Side-chain swaps in a minibinder for a Streptomyces primase/polymerase domain protein

The starting design is a 79-residue helical minibinder that sits with its opening loop and its first and third helices against the target, a DNA primase/polymerase bifunctional N-terminal domain-containing protein from Streptomyces.

Target sequence: MLPAAQLASRPLNVKVGADFDIVVLPEEQARKAVDALAHCRPHPIGAAMARRSEWVLFLPPGSGLGAQWPTPARHFDSGTLQVPPLLTVCEEPRWVRLGNTVHGGRAYTAPLVLHPLLPLLG

Starting binder: HEEYFSKAFFKEYMKAIKEIIKKIKKKGKSKDAAKKKFKPLIKKALKKAPKDGDDEYKKYIKEEAEIAFKVLFPLLFNQ

A model of the two together, with the target as the first chain:
């Protein structure tokens, strides 16, 4: 799903909850999370796109964890998301990370790492 | 396609995380004491993972939890 949207000639609307869930969080918090995990190989934060002052992270489907994600992060398992091509002239939305998940060869962010990390970032 | 996490697994995982945080906040607790608590709780939680998910799914969840341990541990000890 994401690779096909990334190779398209224009932004595509993709379904959330089928091939992935998303977490939306402020850019500052997302960048702190990336920096806090800089020593992990492979990096636990996968593909990310930015819009306004927020990043959208892509997680495996069903990553709701049975609990709310810590504010200000928000998890979604339904709806649609406009995803930009890799080579876009538009600044919003835009790709900021192309992904490198730990396992499965997918561009997912690791929810068991991200979820408990977020409250620890000031 | 199965849920990425079962309710039972996540409950046990979050218990492990809370216990580690508690041990770290109690001054004088060692890194080894927290590690000793975390790994058995994760192993117990993995027994509650969906059985239909197969062995590859279980390995993936275990490795993700182990990465979380490696990352959270230094942050909680104020590296």
């Amino acid at each position: 799903m994401l690779p096909a949207a990334q190779l398209a000639s224009r932004p595509l609307n993709v379904k959330v909850g089928a091939d992935f869930d998303i977490v939306v969080l402020p850019e500052e918090q997302a960048r702190k999370a990336v920096d806090a995990l800089a020593h992990c190989r492979p990096h636990p934060i996968g593909a990310a796109m930015a819009r306004r002052s927020e990043w959208v992270l892509f997680l495996p489907p069903g990553s709701g964890l049975g609990a709310q994600w810590p504010t200000p992060a928000r998890h979604f398992d339904s709806g649609t998301l406009q995803v930009p091509p890799l080579l876009t002239v538009c600044e919003e939305p835009r790709w900021v990370r192309l992904g490198n998940t730990v396992h499965g060869g997918r561009a997912y962010t690791a929810p068991l790492v991200l979820h408990p990390l977020l409250p620890l970032l000031g | 396609h199965e849920e990425y996490f079962s309710k039972a697994f996540f409950k046990e995982y979050m218990k492990a995380i809370k216990e580690i945080i508690k041990k770290i906040k109690k001054k004088g607790k060692s890194k080894d004491a927290a590690k000793k608590k975390f790994k058995p709780l994760i192993k117990k939680a993995l027994k509650k993972a969906p059985k239909d998910g197969d062995d590859e799914y279980k390995k993936y969840i275990k490795e993700e939890a182990e990465i979380a341990f490696k990352v959270l541990f230094p942050l909680l000890f104020n590296q």

In the binder's loop, Y4 and F5 lie against the target's P111 and nearby residues. From the first helix, F9 and Y13 meet the target's L112, and Y13 hydrogen-bonds to its backbone. The third helix lays I67, A68, V71, L72 and L76 along a hydrophobic patch formed by the target's L37, V113, P116 and L120. All structures and outcomes here are computed, and none has been tested experimentally.

Each variant is made from the best design so far, and swaps always name binder residues.

Problem: What does F10Q+M14L do to the starting design?

Solution: The variant is predicted to bind more tightly, and both swaps are kept. F10 lay against the target's L65, A67 and H115. Q10 still touches L65 and hydrogen-bonds to the target backbone at G62 and L65. L14 rests on the target's L65 and H115, where methionine only grazed H115. The pair may divide the work, the amide satisfying loop backbone while leucine supplies nonpolar contact.

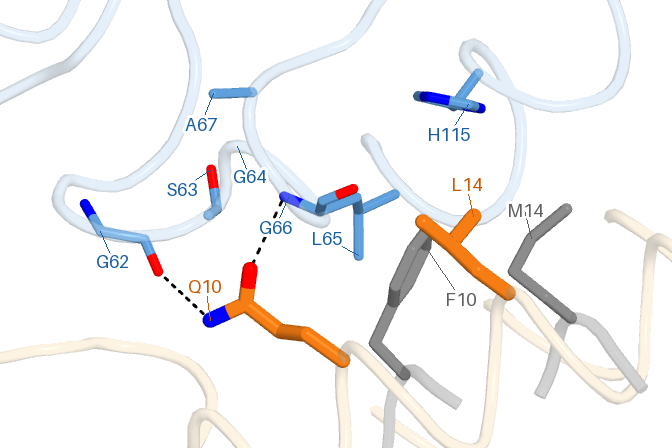
F10Q+M14L near the target's G62, L65 and H115, with old side chains gray, new ones orange and target residues blue. Only one of the repeated predictions is pictured each time, with dashes for its possible hydrogen bonds; the text follows the consensus of the predictions, so the two can differ.

Problem: How does Y4W+E64R+Q79W fare?

Solution: It is predicted to bind more weakly and is dropped. Y4 touched the target's P60, E64 had come to form a salt bridge with the target's R106, and Q79 brushed the target's L120. The variant cannot be placed reliably, so its contacts are unknown. Repulsion between arginines is plausible, though either tryptophan could contribute.

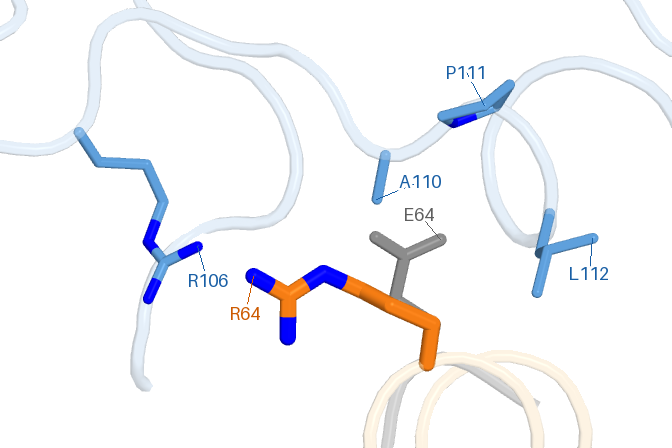
E64R beside the target's R106, A110 and L112.

Problem: What follows from E2L+Y4Q in the opening loop?

Solution: This pair is predicted to bind more weakly and is set aside. E2 hardly reached the target's P61, while Y4 made a backbone-to-backbone hydrogen bond with that proline and leaned on neighboring P60. No dependable arrangement emerges, but glutamine may be a poor substitute for a ring against proline.

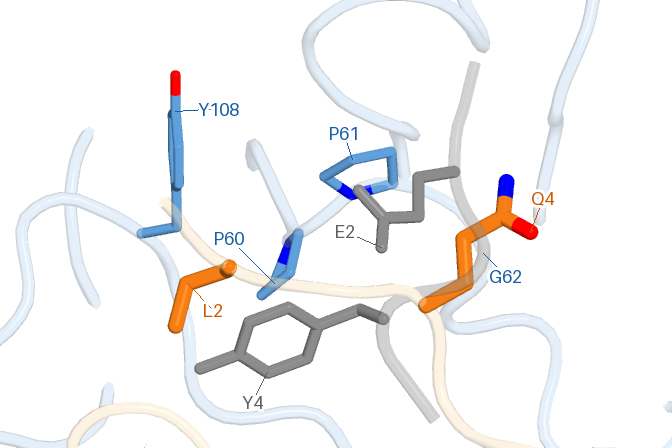
E2L+Y4Q near the target's P60, P61 and G62.

Problem: And Y4I+F5L, in the same loop?

Solution: The variant is predicted to bind much more weakly, so neither swap stays. Alongside Y4, F5 spanned the target's S63, L65, P111 and L112. The new placement is uncertain. Both replacements are hydrophobic, which suggests that this loop needs aromatic size or shape as well.

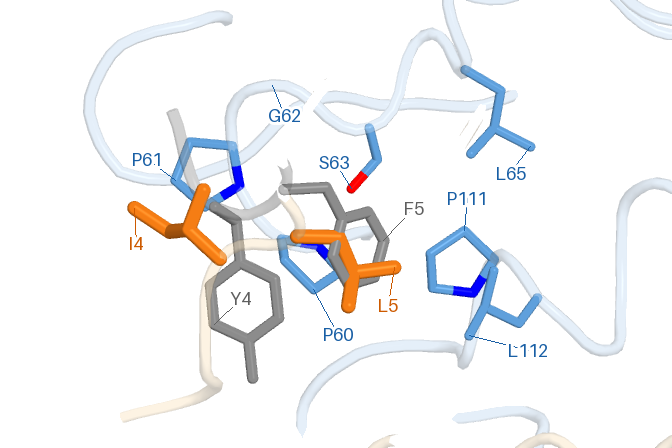
Y4I+F5L with the target's P60, S63, P111 and L112.

Problem: What is the effect of Y13F+I61V?

Solution: The design is predicted to bind much more weakly and is discarded. Y13 hydrogen-bonded to the backbone of the target's L112, a residue that I61 only skimmed. Phenylalanine lacks the hydroxyl for that bond. This is a likely cause, although the new complex is unresolved and valine may share responsibility.

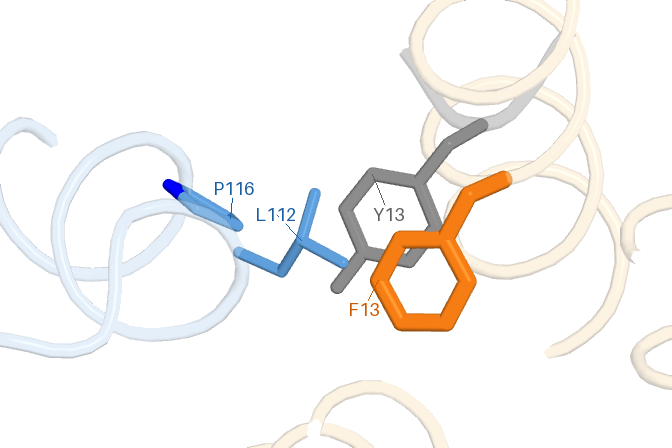
Y13F beside the target's L112 and P116.

Problem: How does the binder respond to E3Y+L72P?

Solution: It is predicted to bind much more weakly, and both swaps are dropped. E3 touched the target's G62, and L72 covered the target's P116 and L120. No trustworthy new contacts are available. Proline has no backbone amide hydrogen and may distort the third helix, besides removing leucine's reach.

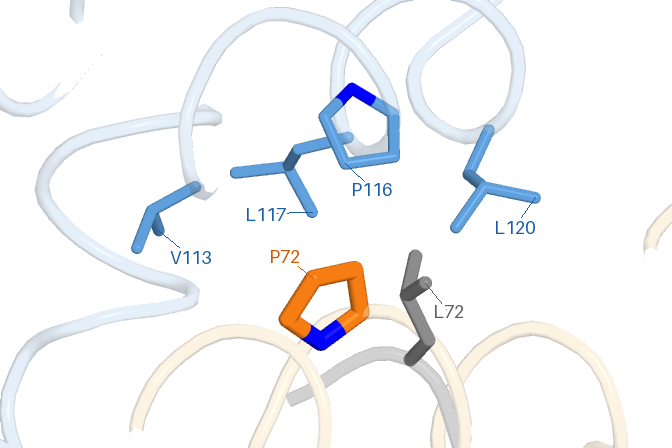
L72P facing the target's V113, P116, L117 and L120.

Problem: What happens with Q10L+I21L in the first helix?

Solution: This variant is predicted to bind more weakly and is not kept. I21 had no persistent target contact, whereas Q10 bonded to the target backbone at G62 and L65. Leucine's side chain cannot make those hydrogen bonds, a reasonable explanation even though the variant's position is unclear.

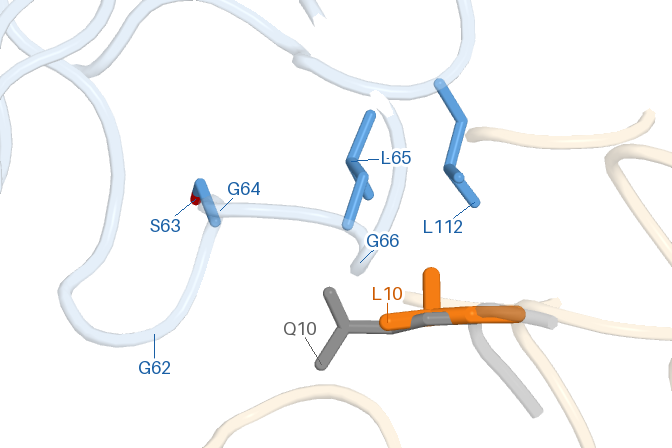
Q10L along the target's loop from G62 to G66.

Problem: What about I61L+E64D in the third helix?

Solution: The pair is predicted to bind more tightly and carries forward. L61 settles against the target's L112, which isoleucine scarcely reached. D64 gives up contact with the target's A110 but keeps the salt bridge to R106, and the binder's Y4 gains packing against the target's P61. A shorter acid apparently suffices, though neither swap can be credited alone.

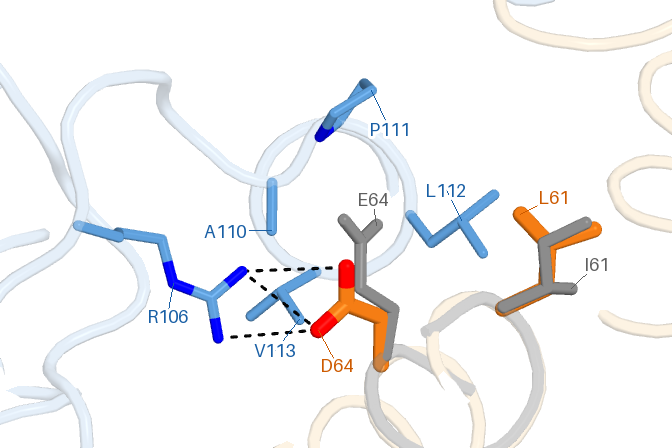
I61L+E64D near the target's R106, A110 and L112.

Problem: How does F9Y+Y13M compare with the best design so far?

Solution: It is predicted to bind much more weakly and is abandoned. Both original rings lay against the target's L112, and the variant has no convincing placement. Methionine, like phenylalanine earlier, cannot reproduce tyrosine's hydrogen bond to the target backbone, again suggesting that the hydroxyl matters.

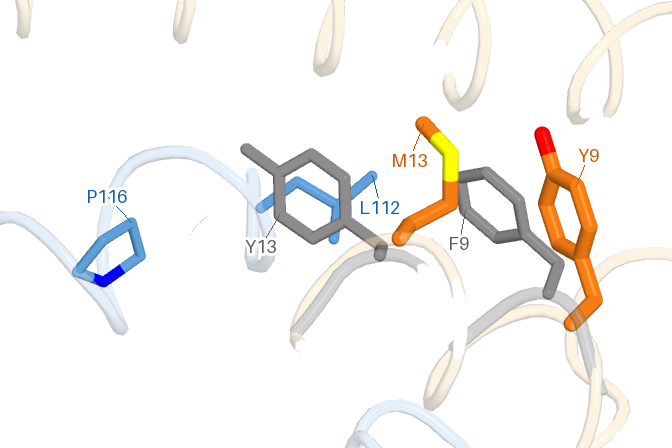
F9Y+Y13M beside the target's L112 and P116.

Problem: What comes of K7A+A68M+L76A?

Solution: The variant is predicted to bind more tightly, and all three swaps stay. Position 7 has no lasting target contact before or after. M68 meets the target's V113, as alanine did, while A76 largely lets go of the target's L120. The binder shifts: Y4 gains the target's S63 and P111 as F5 loses them, and L14 reaches the target's P116. The benefit may come from methionine's larger surface or from this resettling.

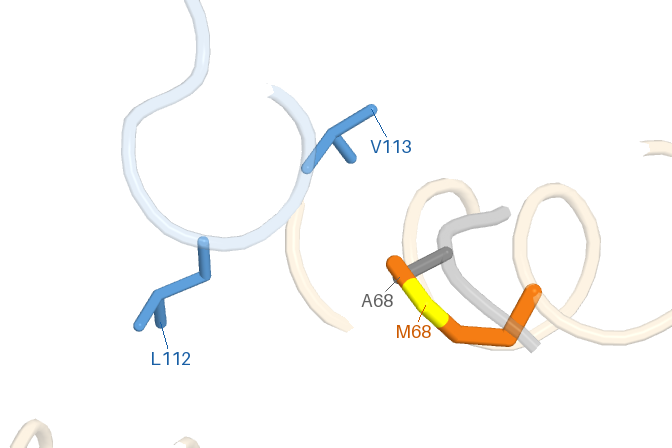
A68M next to the target's L112 and V113.

Problem: Where does I17L+L61F lead?

Solution: The design is predicted to bind much more weakly, so the pair is dropped. F61 improves a contact with the target's L112 that had become marginal, but L17 only brushes the target's P116, where isoleucine rested. L14 loses the target's H115 and P116, and Q10 loses its bond to the target's G62. New backbone hydrogen bonds from the binder's loop seem unable to offset a loosened first helix.

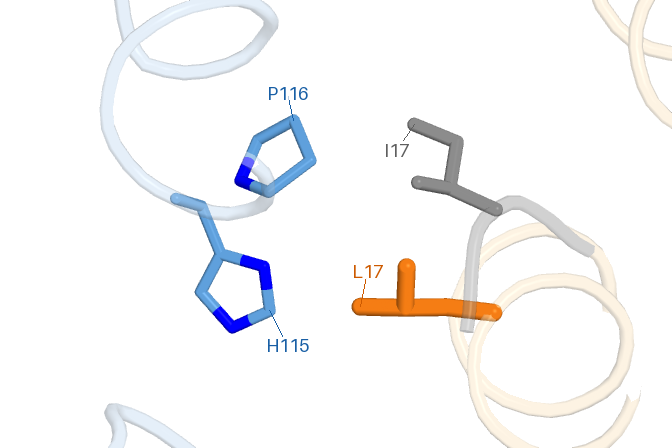
I17L near the target's H115 and P116, with the old binder laid onto the new pose.

Problem: What does Q10M+Y60M change?

Solution: The variant is predicted to bind much more weakly and is discarded. M10 touches the target's L112 in place of glutamine's contacts with G62 and L65. Y60 lay against the target's R106, but M60 finds no regular partner. Although Y13 regains its hydrogen bond, absent in the best design so far, Y57 and E63 lose packing. Losses on both helices probably contribute.

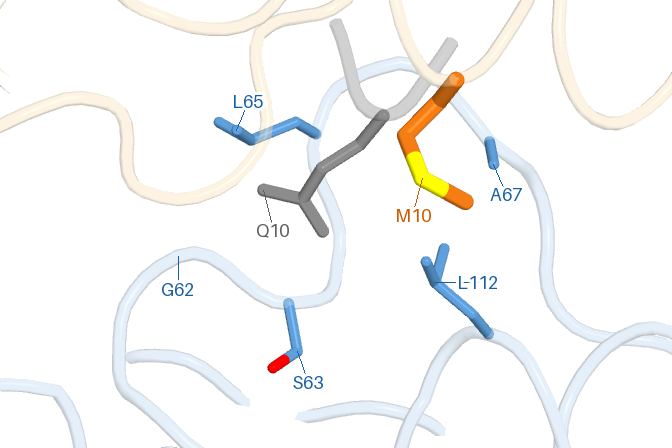
Q10M among the target's G62, L65 and L112.

Problem: How does I17V+L72I turn out?

Solution: It is predicted to bind more tightly and becomes the best design so far. V17 retains contact with the target's P116. I72 keeps the target's L117 and trades P116 and L120 for V113. Meanwhile Y13 recovers its hydrogen bond, M68 reaches the target's P116, and A76 meets the target's L120, though L14 loses P116. These compact, branched side chains may let their neighbors seat better.

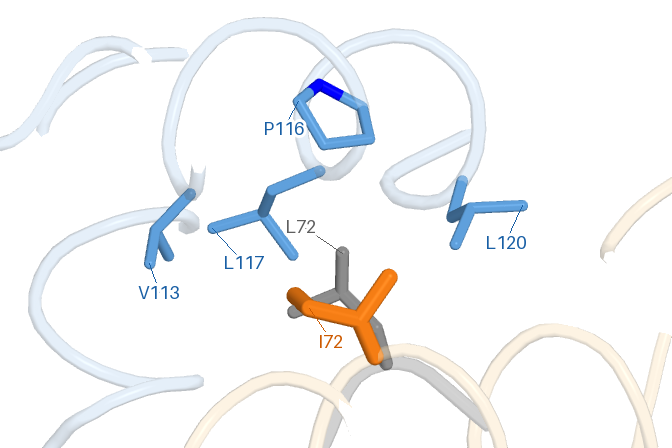
L72I with the target's V113, P116, L117 and L120.

Problem: What is the result of I21F+V71L?

Solution: The pair is predicted to bind much more weakly and is left behind. F21 makes fuller contact with the target's P116, and L71 touches the target's L37 as valine did. However, V17 loses that proline, K11 loses the target's G66, and Y4 loses the target's S63. The added bulk may displace existing contacts.

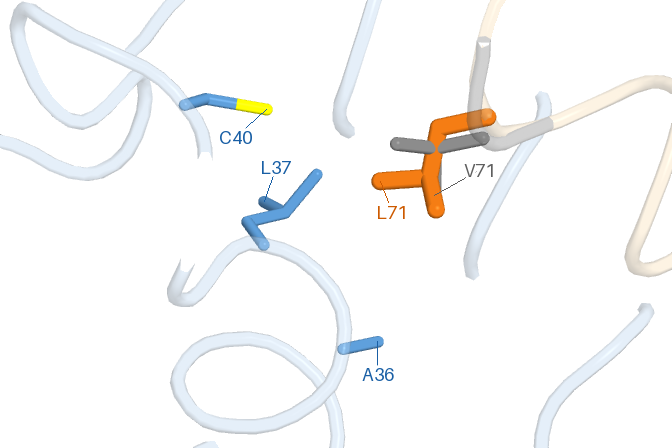
V71L beside the target's A36, L37 and C40.

Problem: How does D64I+L75V affect the design?

Solution: It is predicted to bind more weakly, and neither swap is retained. I64 lies against the target's L112 but cannot form aspartate's salt bridge with R106. V75 gains firmer contact with the target's L120, while Y4 and Y57 lose packing. The new nonpolar contacts appear not to repay the lost charge pair.

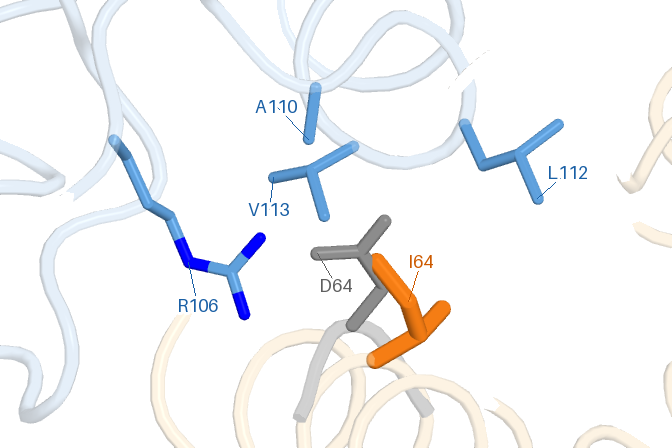
D64I near the target's R106, L112 and V113.

Problem: What does K11R+I21F do?

Solution: The variant is predicted to bind about as tightly as before, and the best design so far stands. K11 rested on the target's G66, whereas R11 merely grazes the target's L65. F21 again meets the target's P116, but V71 and Q79 lose packing. Gains and losses may cancel.

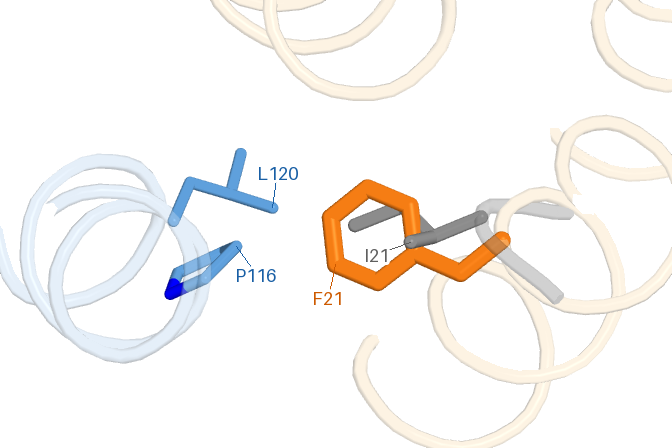
I21F facing the target's P116 and L120.

Problem: What happens with S6F+V71L?

Solution: This design is predicted to bind more weakly and is dropped. S6 had no stable target contact, and F6 only skims the target's L65. L71 exchanges valine's packing against the target's L37 for glancing contacts with A36, L37 and C40, and Y4 loses its packing. Both variants containing V71L fare worse, suggesting that valine fits better, although the swap is never tested alone.

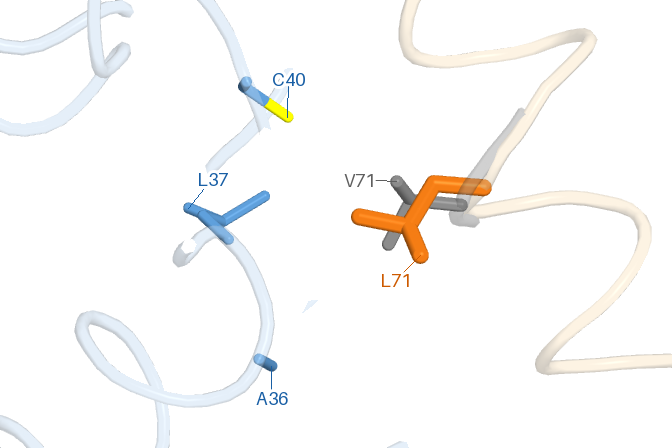
V71L near the target's A36, L37 and C40.

Problem: How does Y60Q+E63W+Q79I fare?

Solution: It is predicted to bind much more weakly and is not adopted. Q60 nearly loses tyrosine's contact with the target's R106. W63 lies against the target's R41 and P42 and hydrogen-bonds to the P42 backbone, but forfeits glutamate's salt bridge to R106. I79 loses glutamine's hydrogen bond to the backbone of the target's L120. Reduced engagement of the target's R106 is a plausible part of the cost.

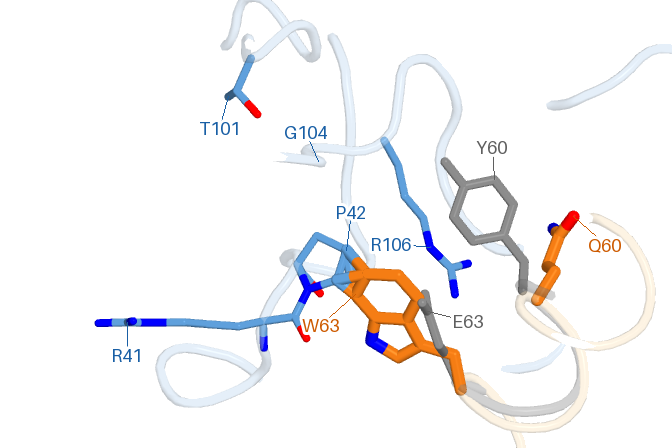
Y60Q+E63W around the target's R41, P42 and R106.

The best design overall carries K7A+F10Q+M14L+I17V+I61L+E64D+A68M+L72I+L76A. It is predicted to bind much more tightly than the start, with a confidently modelled interface.

Final binder: HEEYFSAAFQKEYLKAVKEIIKKIKKKGKSKDAAKKKFKPLIKKALKKAPKDGDDEYKKYLKEDAEIMFKVIFPLAFNQ

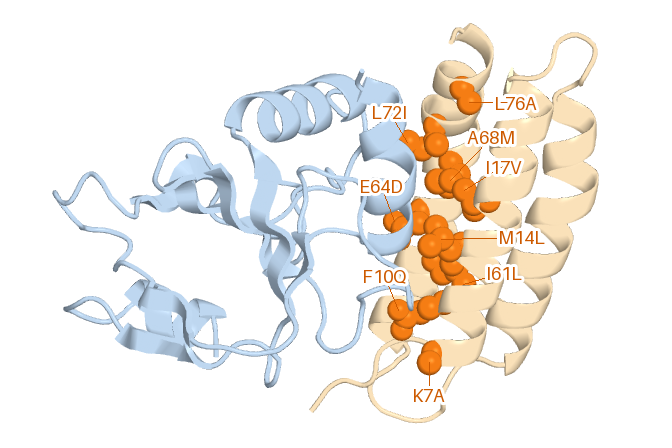
The whole final complex, with the target pale blue, the binder pale orange and side chains that differ from the start as orange spheres.

Because the swaps come in groups, preferences at single positions remain inferences. The predictions favor a hydrophobic face fitted to the target's L37, V113, H115, P116, L117 and L120, supplied by the binder's L14, V17, I67, M68, V71, I72 and A76. Shape appears to count, with valine preferred at 17 and 71 and isoleucine at 72.

Around that face, they favor glutamine at 10 to bond to the target backbone at G62 and L65, and tyrosine at 13 to do the same at L112. The target's R106 is best met by acids at 63 and 64 with tyrosine at 60, and the binder's opening loop does best keeping aromatic Y4 and F5. The predictions argue against replacing these hydrogen-bonding or acidic side chains with hydrophobic ones, facing the target's R106 with a positive charge, using leucine at 17 or 71, and putting proline in the third helix at 72.